The binder covers a surface of the Bacteroidota protein known as transcription regulator PadR N-terminal domain-containing protein. Part of this surface is helical, with exposed tyrosine, proline and histidine rings beside a glutamate. The rest is mostly strand, with an isoleucine and an aspartate among positively charged side chains.

Target sequence: MKKNALYKGTLQNIILKLLSTEVKMYGYQLTQRAKELTQGELEMTEGALYPILHKLEADGVIYSEIQKVNGRDRKYYLLTEKGKRQQKLHEAEMRSFIFNLNTIFSK

Starting minibinder, 84 residues: EIFEKYKKEVKDKNGKEHLVGLLVASPKVAYLSSSSKDYLKKMKKKLKKLGIKVNNSIFEWEPKADMIEFKMKPKDFEEVKKLI

In silico complex, binder last:
């Protein structure tokens, strides 16, 4: 099975959902949380992650803050108020999609 | 969307190898990653000499690698690769 191909169209929604569950998250944290929640199946690379984060920031959906942690600068991402609203709308659309797929595959 | 990704092993001045990653994230933005912060500092200077705007922060990508962000047009990709 092409594991990441099944997730490709949903990565932005997954990132927004993850950011909605915490006050802030940094890039590595996002990849590890997604992997954990999918039992290792979804392994986001920096090449998949950072283009999405950049687009979301450019669109005003997320913003970032630099914080020094253990002597290193860490770039945390947070939802804006616009981002919180968009995440809720996109999550509702995604839940409807998942319900419809479940209906199709239950037959 | 992912535009370009390039990885290369590079020797530092002490002869130790480390992995360098170049990621073009959009028509305007790229990232350079390395386990060597000194390498990233040198690359910031080289990029600035080419007139490329580089974000001031070197920030953590993962436990053993940091990253810099800079503005890059797709036409600059091959020239930036030569610096690596």
């Amino acid at each position: 099975m092409k594991k990441n191909a099944l997730y490709k169209g949903t990565l932005q929604n997954i990132i927004l959902k993850l950011l909605s569950t915490e006050v802030k998250m940094y890039g590595y944290q996002l990849t590890q949380r997604a992997k954990e929640l999918t039992q290792g199946e979804l392994e986001m690379t920096e090449g998949a992650l950072y283009p999405i984060l950049h687009k979301l920031e450019a669109d005003g959906v997320i913003y970032s803050e630099i914080q020094k942690v253990n002597g290193r600068d860490r770039k945390y991402y947070l939802l804006t108020e616009k981002g919180k609203r968009q995440q809720k709308l996109h999550e509702a659309e995604m839940r409807s999609f998942i319900f419809n797929l479940n209906t199709i595959f239950s037959k | 969307e992912i535009f370009e990704k390039y990885k290369k092993e590079v020797k530092d001045k002490n002869g130790k190898e480390h992995l360098v990653g170049l990621l073009v994230a959009s028509p305007k933005v790229a990232y350079l990653s390395s386990s060597s912060k000194d390498y990233l500092k040198k690359m910031k200077k080289k990029l600035k000499k080419l007139g490329i705007k580089v974000n001031n922060s070197i920030f953590e990508w993962e436990p053993k690698a940091d990253m810099i962000e800079f503005k890059m047009k797709p036409k600059d990709f091959e020239e930036v690769k030569k610096l690596i």

All structures and effects on binding are computed predictions, not measurements. Each variant is made from the parent, the best design so far, and compared with it. Residues belong to the binder unless marked as the target's.

## Variant 1

Problem: E1, in a loop, grazes target P51, and A65 in strand 5 makes a backbone hydrogen bond to target R72. What do E1→N and A65→L do?

Solution: The variant is predicted to bind worse and cannot be placed reliably on the target. Leucine may crowd the area around target R72, but either mutation could be responsible.

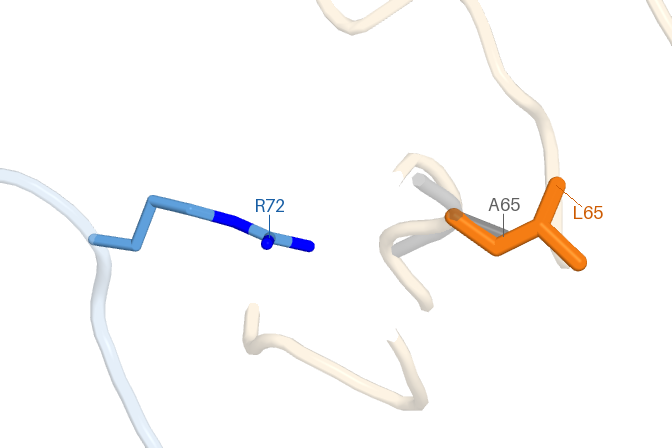
A65→L near target R72, with the old side chain gray, the new one orange and the target's residues blue. Dashes in these pictures mark polar contacts in a single prediction; a bond that most other predictions lack is treated as absent in the text.

## Variant 2

Problem: Loop residue I2 rests against target G47, while F59 in strand 4 lies against target D73 and K75. How do I2→W and F59→E fare?

Solution: Predicted affinity is far lower, and no dependable binding pose emerges. Glutamate probably suffers beside the like charge of target D73, and tryptophan may be too bulky.

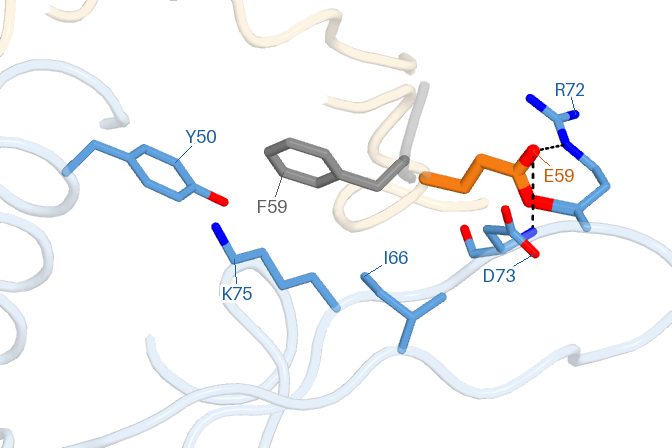
F59→E with target Y50, I66, R72, D73 and K75.

## Variant 3

Problem: S33 in strand 3 has no consistent target contact, and F59 touches target D73 and K75. What follows from S33→F and F59→L?

Solution: This variant is predicted to bind better and becomes the parent. F33 meets target E46 and Y50, and L59 reaches target I66 as well as the old partners. Elsewhere, F3 meets target P51, and S57 trades target I66 for a hydrogen bond to target D73. I2 leaves target G47, and K7 loses its salt bridge to target E46.

The new ring likely covers surface that serine could not reach, while leucine may fit the target's strands more snugly. Neither mutation can be credited alone.

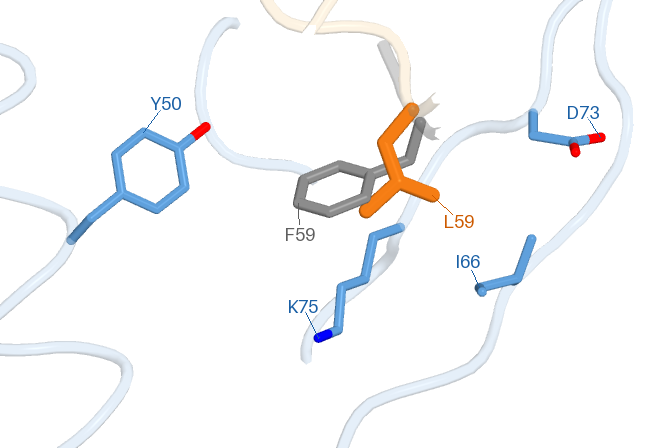
F59→L with target Y50, I66, D73 and K75.

## Variant 4

Problem: E60 in strand 4 forms salt bridges with target R72 and R74, hydrogen-bonds to target Y26, and pairs backbones with target D73. M67 in strand 5 touches target Y50. What happens with E60→D and M67→F?

Solution: Predicted affinity is much lower, and the binder's placement is uncertain. Aspartate keeps the charge but is one carbon shorter, so it may fall short of glutamate's partners. A rigid ring may also fit target Y50 less well than flexible methionine.

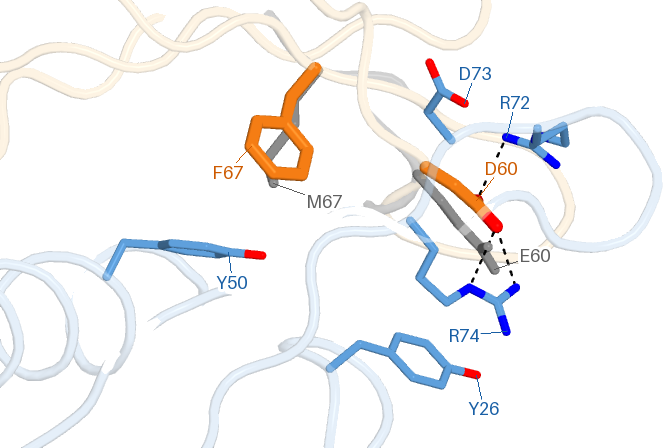
E60→D and M67→F with target Y26, Y50, R72, D73 and R74.

## Variant 5

Problem: A25 in strand 2 sits against target Y50 and P51, and F33 against target E46 and Y50. What is the effect of A25→I and F33→M?

Solution: The pair is predicted to bind worse. I25 additionally reaches target H54, but M33 keeps only target E46. W61 now meets target Y50, and I2 touches target G47 and replaces F3 at target P51. Losing the ring contact with target Y50 may be the cost, or isoleucine may nudge the sheet out of place.

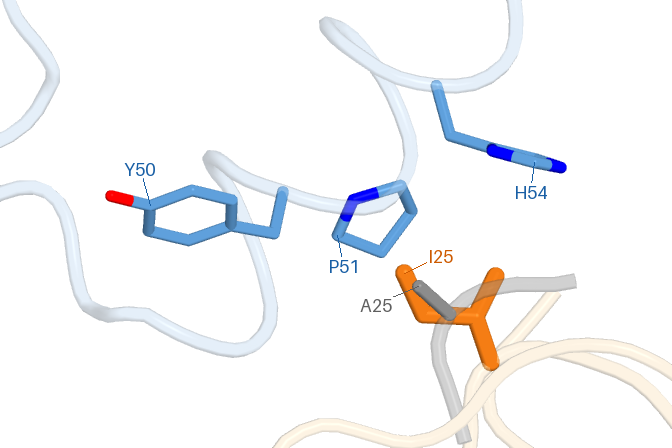
A25→I with target Y50, P51 and H54.

## Variant 6

Problem: L59 nestles among target I66, D73 and K75, while the terminal I84 has no regular partner on the target. How do L59→E and I84→L compare with the parent?

Solution: The variant is predicted to bind far worse, with no trustworthy pose. The likelier cause is L59→E, which replaces nonpolar packing with a negative charge next to target D73.

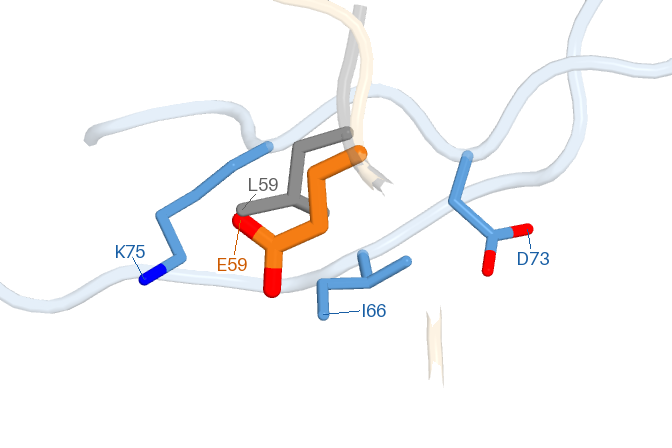
L59→E with target I66, D73 and K75.

## Variant 7

Problem: L59→E again alters the residue touching target I66, D73 and K75, now with M72→L, at a loop position lacking stable target contact. What results?

Solution: Once more, predicted affinity is far lower and the pose is unresolved. The same outcome with different companion mutations points to glutamate at position 59 as the cause.

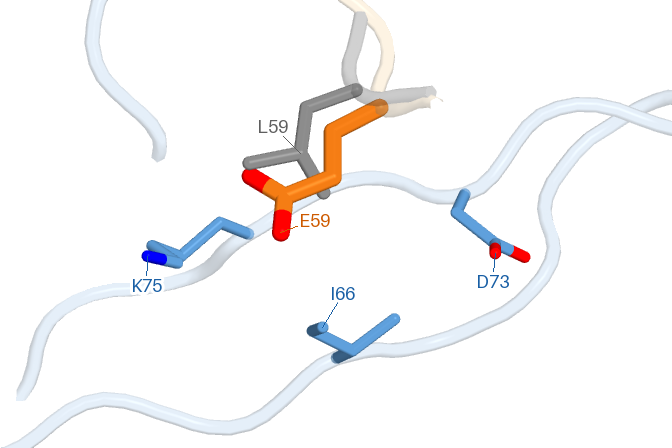
L59→E beside target I66, D73 and K75.

## Variant 8

Problem: In this parent, S26 in strand 2 makes no lasting target contact, and W61 in strand 4 leans on target E46. What do S26→N and W61→K bring?

Solution: The design is predicted to bind much worse, and its position on the target is unclear. Although lysine could in principle pair with target E46, it lacks the broad ring that may fill space at the interface or support neighboring binder residues.

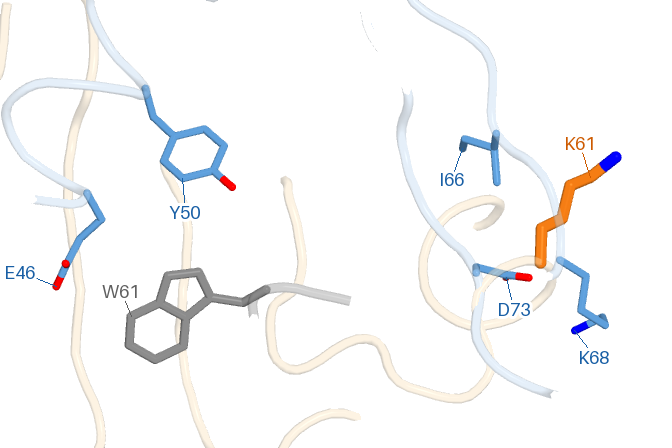
W61→K, with the variant laid onto the parent's pose, among target E46, Y50, I66, K68 and D73.

## Variant 9

Problem: Neither S26 nor the nearby loop residue K28 contacts the target consistently. What comes of S26→G and K28→D?

Solution: Predicted affinity is higher, and both mutations pass into the new parent. D28 hydrogen-bonds to target H54, which G26 brushes. Aspartate can accept a hydrogen bond from histidine, as a charged lysine cannot, and glycine may help the chain turn to present it. Their contributions are not separated.

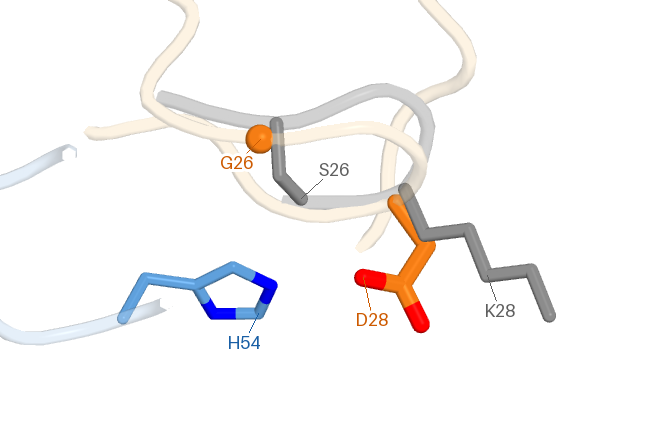
S26→G and K28→D with target H54.

## Variant 10

Problem: Loop residue P27 lightly touches target H54, and L59 contacts target I66, D73 and K75. How does the design respond to P27→S and L59→R?

Solution: It is predicted to bind far worse, and no reliable complex results. Arginine could complement target D73, but it is long and would sit near the positive target K75. Together with the glutamate variants, this suggests that position 59 suits neither charge, though losing proline may also loosen the loop.

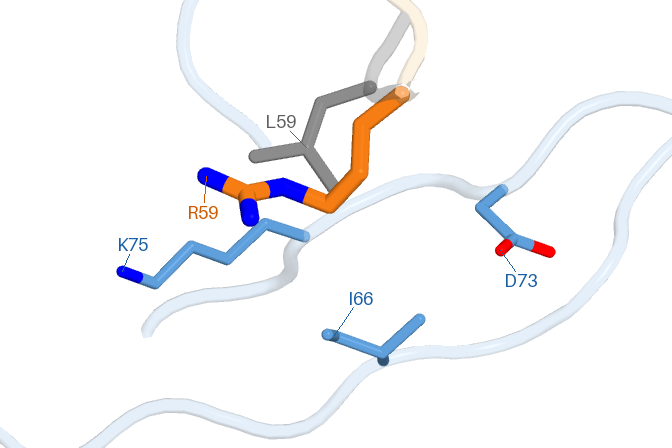
L59→R with target I66, D73 and K75.

## Variant 11

Problem: V10 in strand 1 has no persistent target contact, and A65 bonds through its backbone to target R72. What changes with V10→K and A65→R?

Solution: Predicted affinity is lower. K10 finds no partner and R65 keeps the backbone bond. W61 gains contact with target E46 and Y50, while F33 loses target Y50. A positive charge near target R72 may be unfavorable, or position 65 may simply prefer a small residue.

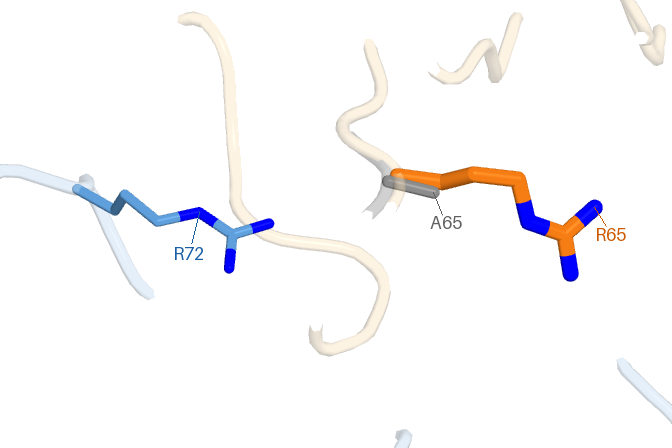
A65→R with target R72.

## Variant 12

Problem: F3 lies over target G47 and P51, and N55 skims target I66, both from loops. Where do F3→Y and N55→G lead?

Solution: Predicted affinity is about the same, so the parent stays. Neither Y3 nor G55 holds a target contact, which suggests that the old contacts contribute little, unless the mutations offset each other.

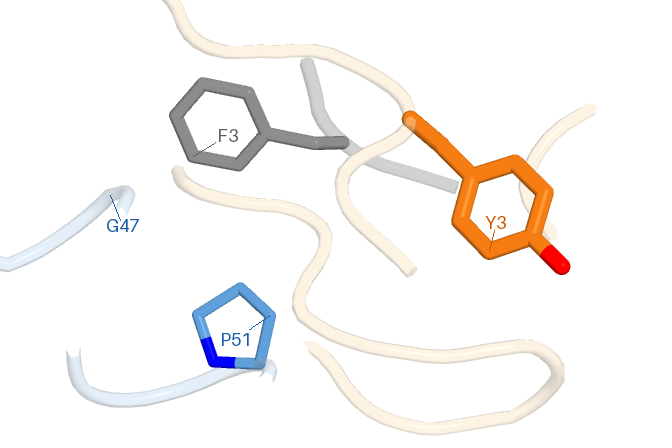
F3→Y with target G47 and P51.

## Variant 13

Problem: K5 in strand 1 lacks a regular target partner, and D28 hydrogen-bonds to target H54. What do K5→Y and D28→L do?

Solution: This variant is predicted to bind worse. Y5 touches and hydrogen-bonds to target E46, which also gains W61 but loses L23. L28 no longer engages target H54. That lost bond plausibly outweighs the new one, although the rearrangement around target E46 may itself be costly.

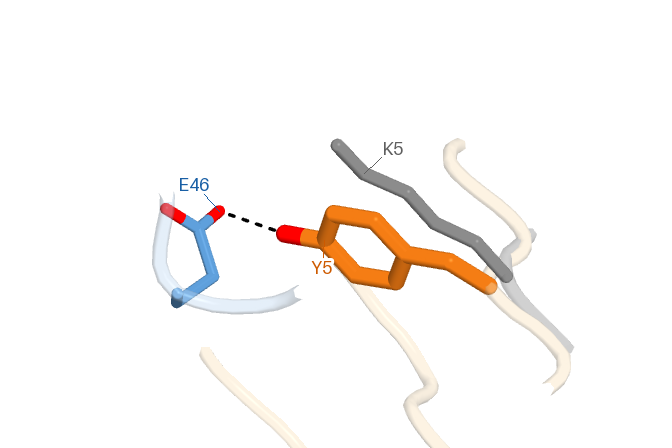
K5→Y with target E46.

## Variant 14

Problem: L23 in strand 2 covers target E46 and G47, and the A65 backbone bonds to target R72. How do L23→Q and A65→E fare?

Solution: Predicted affinity is far lower. Q23 retains only target G47, E65 keeps the backbone bond without adding a salt bridge, and W61 settles against target E46 and Y50. Polar glutamine probably covers this helical patch poorly. E65 may share the blame, since every larger residue tried there accompanies a predicted loss.

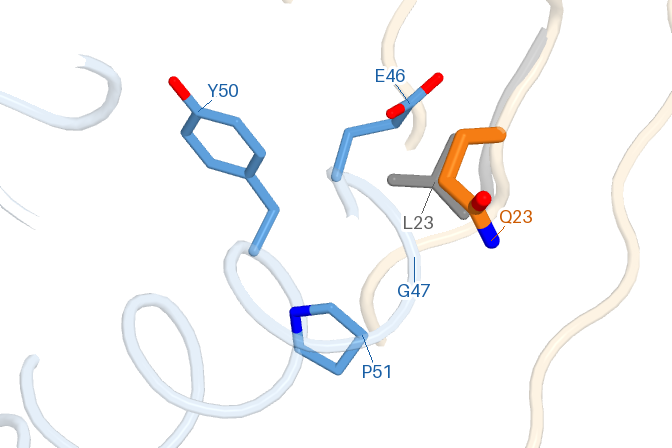
L23→Q with target E46, G47, Y50 and P51.

## Variant 15

Problem: L59 touches target I66, D73 and K75, and D66 in strand 5 forms a salt bridge with target R72. What follows from L59→I and D66→E?

Solution: Though both mutations are conservative, the variant is predicted to bind much worse. E66 preserves the salt bridge and W61 gains target E46 and Y50, but I59 touches only target K75. Isoleucine branches closer to the backbone than leucine, so shape likely matters as well as nonpolar character. The longer E66 could also contribute.

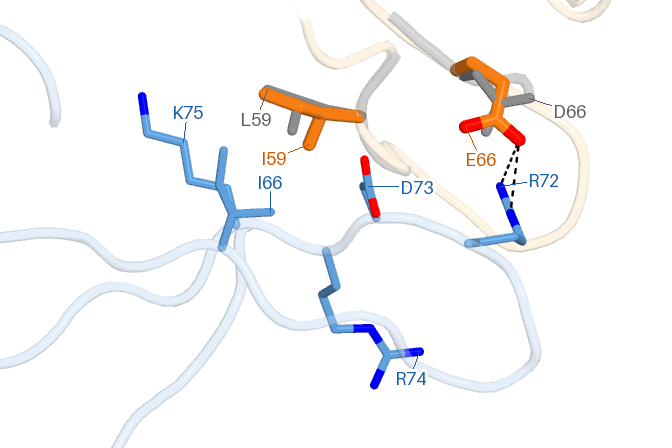
L59→I and D66→E with target I66, R72, D73, R74 and K75.

## Variant 16

Problem: P27 grazes target H54, while loop residue P63 rests on target Y28 and makes a backbone hydrogen bond to target R72. What happens with P27→Q and P63→F?

Solution: Predicted affinity is much lower. Q27 has no firm contact, and F63 keeps the backbone bond but leaves target Y28. W61 gains target E46 and Y50. Proline restrains the backbone and stacks well against tyrosine, so both loop shape and packing may suffer.

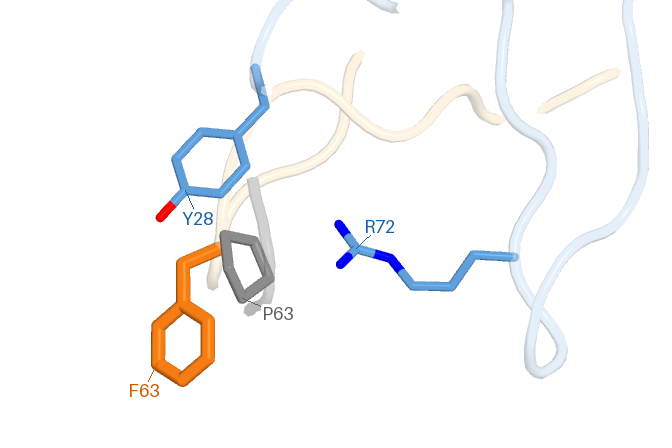
P63→F with target Y28 and R72.

## Variant 17

Problem: E4 in strand 1 has no stable target contact, and in this parent W61 only brushes target Y28, E46, Y50 and R72. What is the effect of E4→K and W61→K?

Solution: The variant is predicted to bind far worse and has no well-defined pose. Both variants carrying W61→K share this outcome, which implicates the loss of tryptophan. Its light contacts do not explain so large an effect.

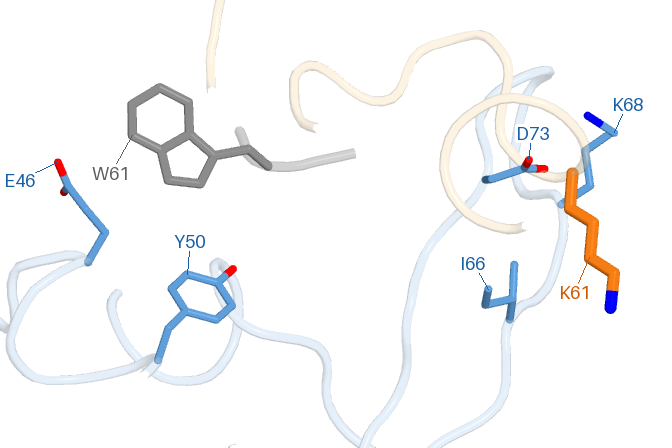
W61→K, with the variant superimposed on the parent's pose, near target E46, Y50, I66, K68 and D73.

## What the predictions favor

The best design is variant 9, which carries S26→G, K28→D, S33→F and F59→L. It is predicted to bind far better than the starting design, and its interface is modelled with confidence.

Final sequence: EIFEKYKKEVKDKNGKEHLVGLLVAGPDVAYLFSSSKDYLKKMKKKLKKLGIKVNNSILEWEPKADMIEFKMKPKDFEEVKKLI

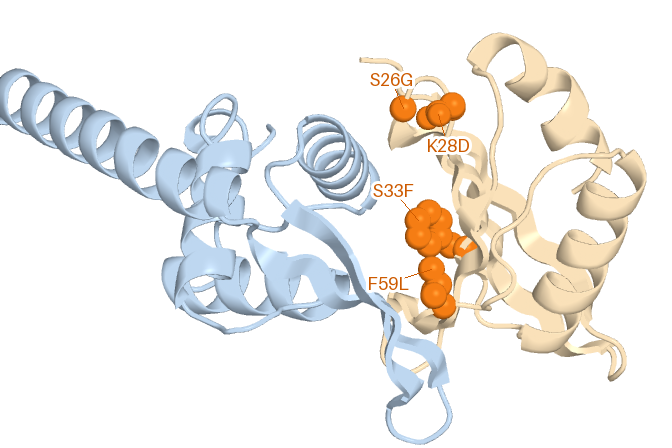
The whole final complex, with the target pale blue, the binder pale orange and the side chains that differ from the start as orange spheres.

Because mutations come in pairs, preferences at single positions are inferences. Along the target's strands, the predictions favor leucine at 59, against target I66, D73 and K75, with acidic residues nearby: E60 for target R72 and R74, D66 for target R72, and E69 for target K75. Backbone hydrogen bonds from E62, P63 and A65 also hold target R72.

Over the target's helices, they favor nonpolar and aromatic cover: L23 on target E46 and G47, P63 on target Y28, and a small A25 with Y31, F33 and M67 around target Y50. Target H54 suits a hydrogen-bond acceptor such as D28, with glycine at 26.

The predictions argue against a charge or isoleucine at 59, lysine in place of W61, a shorter acid at 60, a polar residue at 23, larger residues at 65, and replacing the loop prolines. They favor side chains that match the local shape and chemistry over those that merely add a contact.